Q: The target is bacterial methylmalonyl-CoA mutase: MIEKFEERESRRPRIMVAKIGQDGHDRGAKVVATAFADLDFDVDIGALFWMPGEVAKQAVENDAHVIGMSTKDPGHSTLLPELVKELKGLDREDIMVVVGGVIPAQDYDFLYEHGASAIFGPGTVIPVAAQKVIEELGRRHA

The starting design is a 65-residue minibinder: AMALRMMIILAEIFDIFYHLDQGYSVDQIIARYERLARETGSPEKRDVYRRLLPRLRRFARARRQ

Computed backbone of the complex, before any changes:
């Protein structure tokens, strides 16, 4: 699985996850960094208090394939468009952005319209989210 | 298949963040993933859970020392 990706991309898949716009504790960051170290993917955890520009800069510097934006309501409606704008400014719109966290259902359409490729709320059905990403990748290569 | 595995990893990262923010312990998160590994019909999810669990258990043991 990972080996086929490495043949096509010449490197392992890299995911950056950031808790943007929050002054929360780094307890989750430590658990995730430890649990996912040297698993099948390179997973980078962003620093606390990073704003969208800092997240975009670090994702580009690390050449990430995917950014996972973790935020609490109501920050996602402001931070997602800013993150996408920052990536556009760096000419890296090719980096996929996904959103996770407690997100009101009414905000899903807005997030999709402003650049979220997938949304991971509590109880999200992973096969459905993955299917949308696979369909989007297929469209881009058709 | 790779896109699916990436989405599973992302979902688990977000799920762990959520439960820790809600005050659950790492031991409670381990119990959650033990149940999910037993109940899932997805070979991809089961494989990820099986590899994640020992890492979570190691983290939990190191914190108690």
């Amino acid at each position: 699985m990972i080996e086929k990706f490495e043949e096509r991309e010449s490197r392992r898949p890299r995911i950056m996850v950031a808790k943007i716009g929050q002054d929360g504790h780094d307890r989750g960051a430590k658990v995730v960094a430890t649990a996912f170290a040297d698993l099948d993917f390179d997973v980078d955890i962003g620093a606390l208090f990073w704003m969208p520009g800092e997240v975009a800069k670090q994702a580009v510097e690390n050449d990430a394939h995917v950014i996972g934006m973790s935020t609490k309501d109501p920050g996602h409606s402001t931070l997602l468009p800013e993150l996408v704008k920052e990536l556009k400014g760096l000419d890296r719109e090719d980096i996929m952005v996904v959103v996770g966290g407690v997100i009101p259902a009414q905000d899903y359409d807005f997030l999709y319209e402003h650049g979220a490729s997938a949304i991971f709320g509590p109880g999200t059905v992973i096969p459905v989210a993955a299917q949308k990403v696979i369909e989007e990748l297929g469209r881009r290569h058709a | 298949a790779m896109a699916l595995r990436m989405m599973i990893i992302l979902a688990e990262i977000f799920d762990i963040f959520y439960h820790l923010d809600q005050g659950y312990s790492v031991d409670q998160i381990i119990a959650r993933y033990e149940r999910l590994a037993r109940e899932t019909g997805s070979p991809e999810k089961r494989d990820v859970y099986r590899r994640l669990l020992p890492r979570l258990r190691r983290f939990a043991r190191a914190r108690r020392q």

How does it sit on the target?

A: Helix 1 lays M6, I9, L10, I13 and F14 against a hydrophobic surface that includes target I15, F36, F41 and F120. Helix 3 rests along the target helix bearing V31 and A35. All structures and binding outcomes here are computed predictions, not measurements. Residues belong to the binder unless assigned to the target.

Q: What does A1S do?

A: It is predicted to improve binding, and is kept. The N-terminal alanine has no lasting target contact and serine only grazes target I2, so the contacts hardly explain the gain.

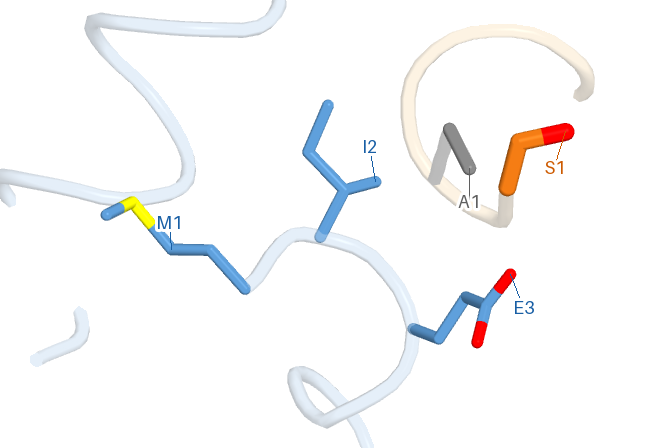
A1S near target M1, I2 and E3, with the old side chain gray, the new one orange and target residues blue. These views use one predicted model apiece and draw its polar contacts as dashes; a bond that most other predictions lack is treated as absent in the text.

Q: And adding E12A+L52I?

A: Predicted binding is stronger, making this the best design so far. On helix 1, alanine still meets target F36, without holding a charge against the ring. On helix 3, isoleucine retains target A35 and F36 and adds target L39. Both plausibly suit this nonpolar patch, but neither can be credited alone.

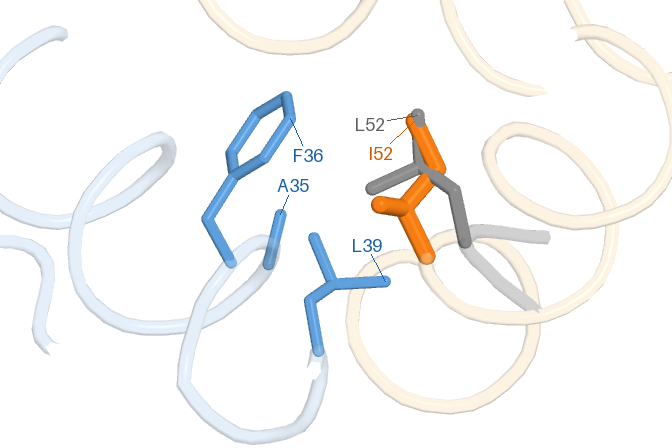
L52I beside target A35, F36 and L39.

Q: How does F17D fare?

A: Predicted binding is about the same, so F17 stays. Its ring on helix 1 lies against target K19, G28, V32 and S70. Aspartate instead hydrogen-bonds to target S70 and the G21 backbone and pairs with target K72. These polar gains may offset losing the ring and the salt bridge from D21 to target K19.

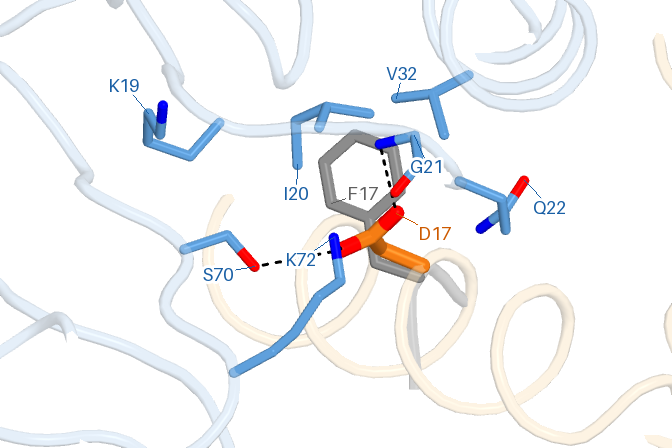
F17D among target K19, G21, S70 and K72.

Q: What about K45Q?

A: The mutant scores level with the best design so far and is not kept. This helix 3 position trades a hydrogen bond to the backbone of target T124 for one to that of target V125, apparently an even exchange.

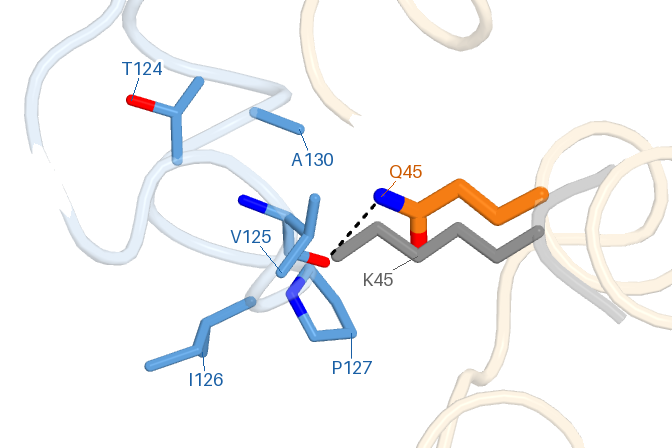
K45Q near target T124 and V125.

Q: What happens with M7I+R55G+R63E?

A: The calculation favors it, and all three replacements carry forward. I7 keeps methionine's partners, target F120, I126, A130 and I134. On helix 3, G55 gives up most of arginine's contact, while R58 gains a salt bridge to target D38. E63 turns a like-charge encounter with target R27 into a salt bridge, an appealing explanation that no mutant isolates.

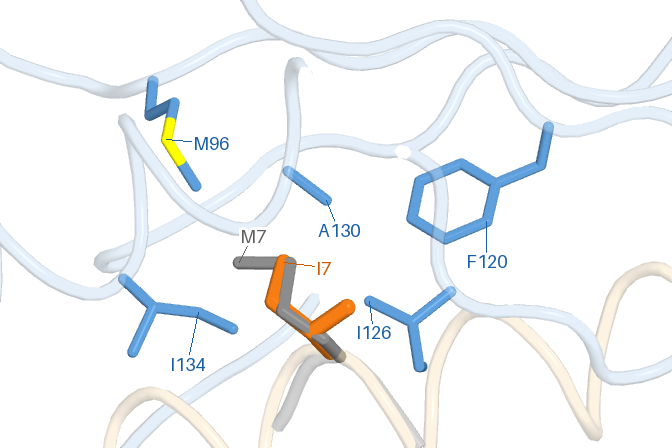
M7I among target F120, I126, A130 and I134.

Q: And F59D?

A: Predicted binding is weaker, so F59 stays. Its ring on helix 3 covers target K30, V31 and T34. Aspartate hydrogen-bonds to target T34 but loses target K30, and V26 parts from target V31. The new bond probably cannot replace the nonpolar coverage.

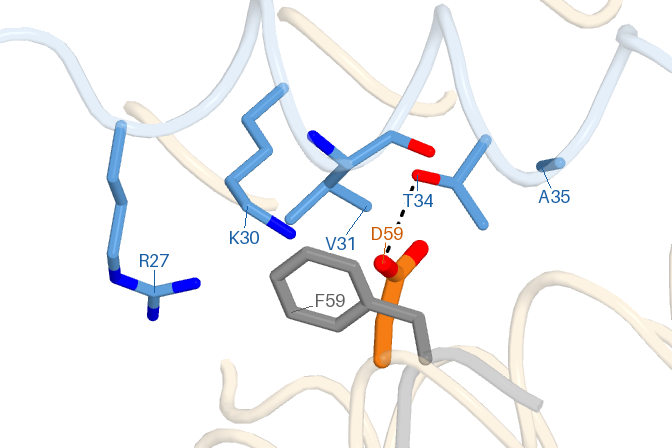
F59D beside target K30, V31 and T34.

Q: What does Y18F change?

A: The calculation has no real preference, and Y18 remains. Either ring on helix 1 rests against target V102 and P122, suggesting that the hydroxyl adds little.

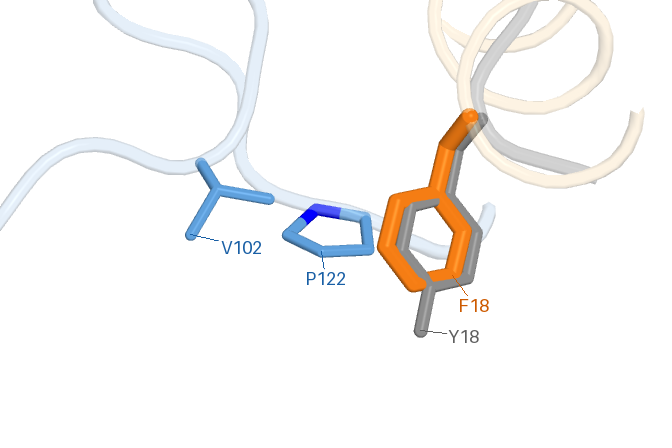
Y18F beside target V102 and P122.

Q: How about I7E+I9V?

A: Predicted binding is essentially unchanged, so neither is adopted. Glutamate keeps target F120 and A130, hydrogen-bonding to the latter's backbone, but leaves target I126 and I134. The smaller V9 loses target I15 while holding target F36, L39 and F41. Both may be tolerated, or their effects may cancel.

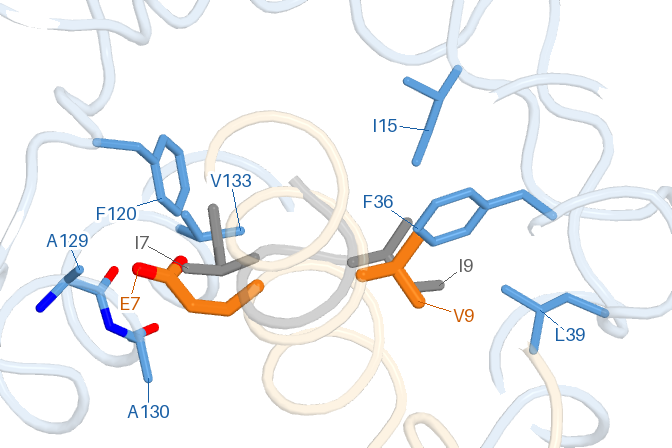
I7E+I9V with target I15, F36, F120 and A130.

Q: And I9F+L10Y+K45V?

A: This mutant scores far below the best design so far and is dropped. F9 exchanges target I15 for target V43. L10 sits against target I15 and V98, whereas tyrosine also reaches the backbone of target M16, V66 and G68 with hydrogen bonds. V45 loses lysine's bond to target T124. Two new rings may crowd helix 1, though the blame cannot be divided.

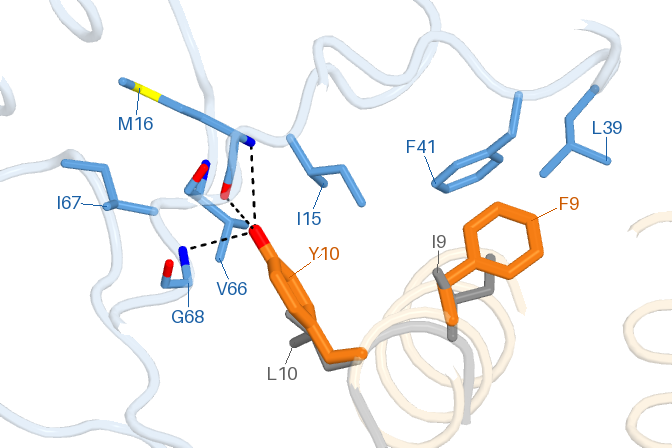
L10Y+I9F among target I15, F41, V66 and G68.

Q: What about L10E?

A: It is predicted to impair binding greatly, so leucine stays. Glutamate still touches target I15 and V98 and adds a hydrogen bond to the backbone of target G68. That is probably poor compensation for burying a charge against hydrophobic strands.

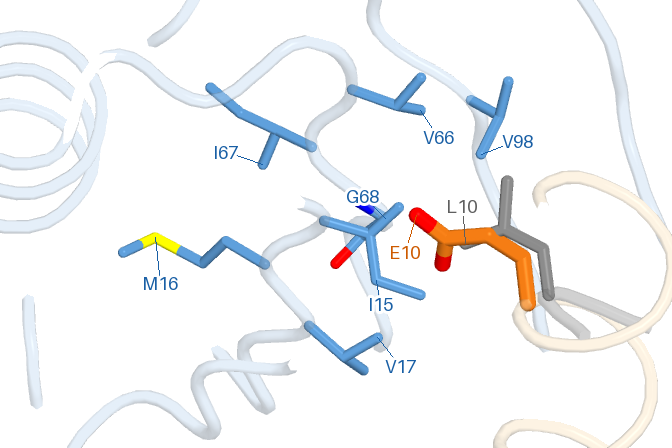
L10E among target I15, G68 and V98.

Q: How does F14R+D15Y+Y18R fare?

A: It is expected to be a much weaker binder and is set aside. F14 nestles among target G68, M69, S70, V98, V99, G100 and F120, of which arginine keeps only the last. Y15 loses aspartate's hydrogen bond to the backbone of target G123, and R18 leaves target V102 and P122. This stretch of helix 1 seems to lose its grip.

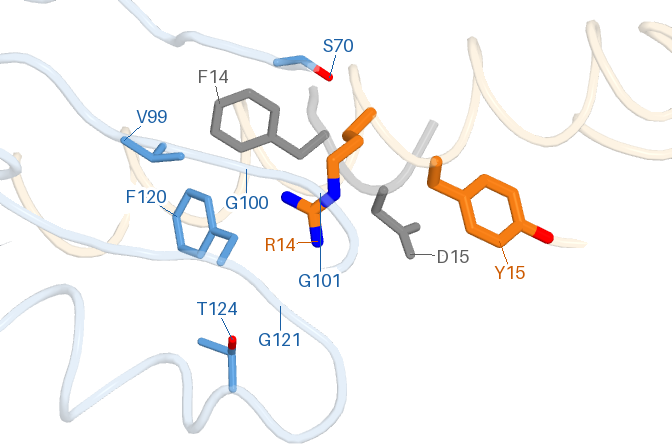
F14R+D15Y near target S70, G100, F120 and T124.

Q: And L10W+F59Y?

A: The calculation strongly disfavors the pair, so neither is kept. Tryptophan extends beyond leucine's partners to target V66, G68 and F120, while Y59 keeps the neighbors of F59. Excess bulk at position 10 would also fit the L10Y mutant, but neither ring is tried alone.

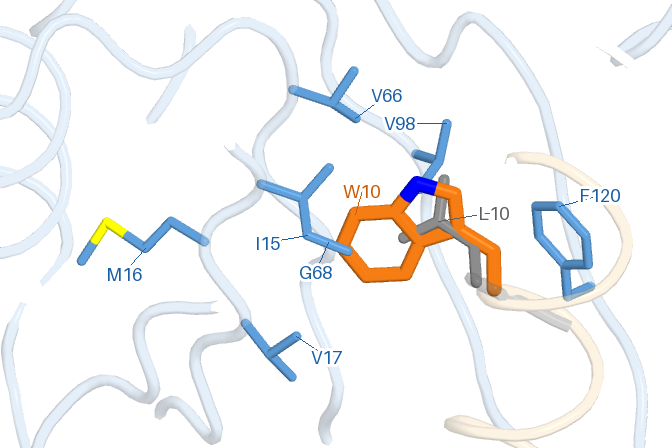
L10W among target I15, V66, V98 and F120.

Q: What does Y33L+G55V do?

A: Predicted binding is far weaker, and both are dropped. On helix 2, L33 loses tyrosine's faint touch on target T124, and D15 loses its bond to target G123. V55 meets target T34 and A35 more fully than glycine does. These modest shifts do not clearly explain so large a fall.

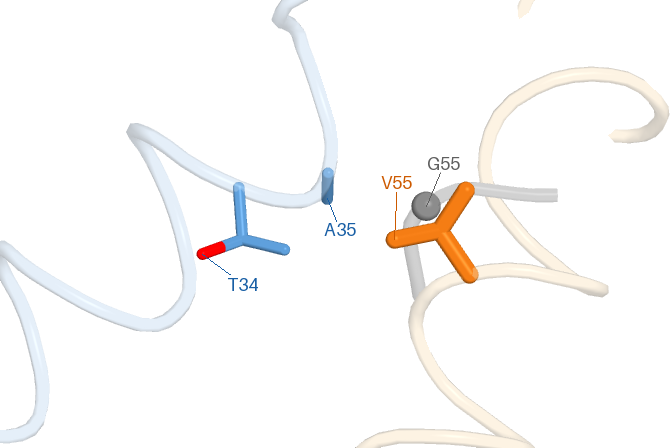
G55V beside target T34 and A35.

Q: How about M6Y+V26S?

A: It scores below the best design so far and is not adopted. Tyrosine keeps methionine's partners, target I15, F41 and V66, and its additions include hydrogen bonds to target H65 and H141. On helix 2, S26 trades nonpolar contact with target V31 for a hydrogen bond to target R27. The new bonds may not repay the cost of stripping water from polar groups.

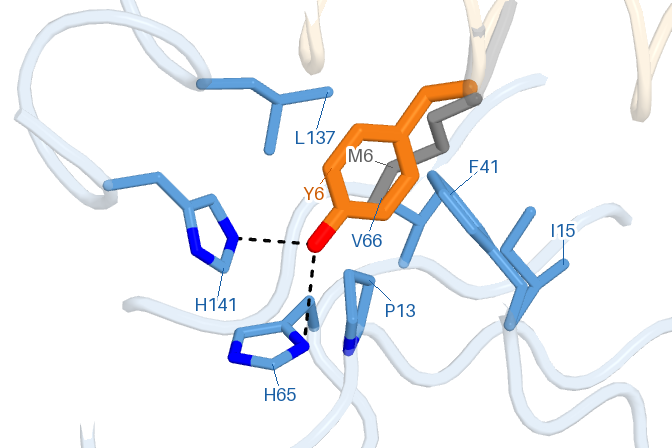
M6Y among target F41, H65, V66 and H141.

Q: And I13F+D15Y+Y49L?

A: A much weaker binder is expected, so none carries forward. F13 adds target A18 and S70 to isoleucine's partners, target V17, V32 and F36. Y15 loses the bond to target G123, and L49 on helix 3 leaves target T124. Crowding at position 13, a looser hold on that target loop, or both could be responsible.

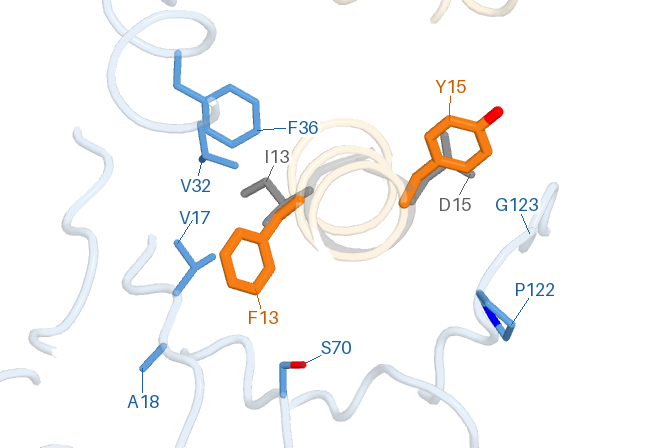
I13F+D15Y with target V17, V32, F36 and G123.

Q: What happens with I9W?

A: It is predicted to impair binding, and I9 stays. Tryptophan retains target F36 and F41 but loses target I15 and L39. Together with the valine and phenylalanine mutants, this suggests a site suited to a compact branched side chain.

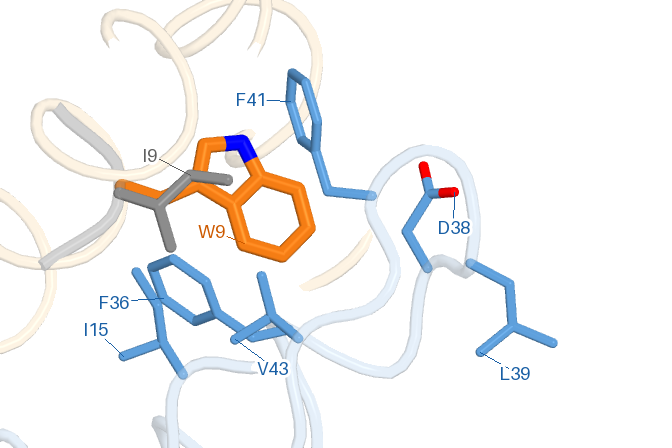
I9W among target I15, F36, L39 and F41.

Q: And I7E+I13F?

A: This mutant scores far below the best design so far and is dropped. Of isoleucine's partners, E7 keeps only target A130, while F13 still meets target V17, V32 and F36. Since I7E is tolerated alongside I9V and both I13F mutants fare badly, the ring is the likelier cause, though unproven.

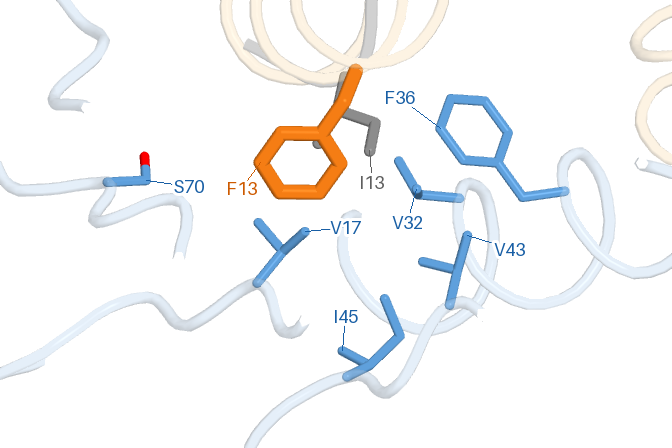
I13F among target V17, V32 and F36.

Q: Which design comes out on top?

A: The one carrying A1S+M7I+E12A+L52I+R55G+R63E. Its predicted binding is far stronger than that of the start, and its interface is modelled with confidence. Its sequence is: SMALRMIIILAAIFDIFYHLDQGYSVDQIIARYERLARETGSPEKRDVYRRILPGLRRFARAERQ

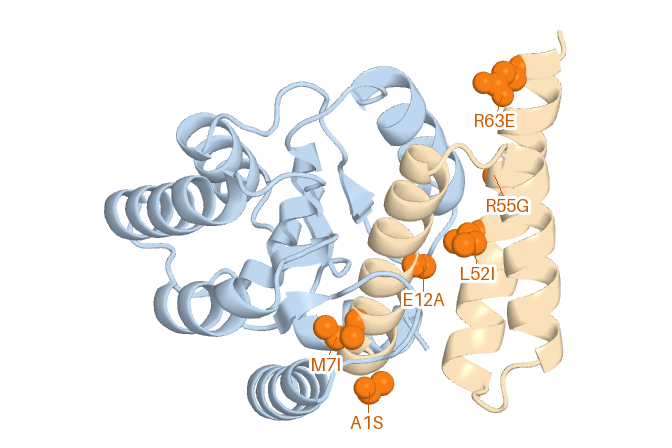
The final complex, with the target pale blue, the binder pale orange and side chains that differ from the start as orange spheres.

Q: What does this target want from a binder?

A: The predictions favor a closely fitted hydrophobic face on helix 1: methionine at 6, aliphatic side chains at 9, 10 and 13, and phenylalanine at 14 against the target's strands. Around it, they favor F59 over target V31 and, on evidence from combined replacements only, A12 and I52 by target F36, D15 at the target G123 loop, and E63 opposite target R27. Position 17 tolerates aspartate, 18 phenylalanine and 45 glutamine.

They disfavor a negative charge at 10 or 59, tryptophan at 9, and probably large rings at 10 and 13 or arginine at 14. On this surface, extra contacts and hydrogen bonds seem to count for less than a side chain of suitable size and polarity.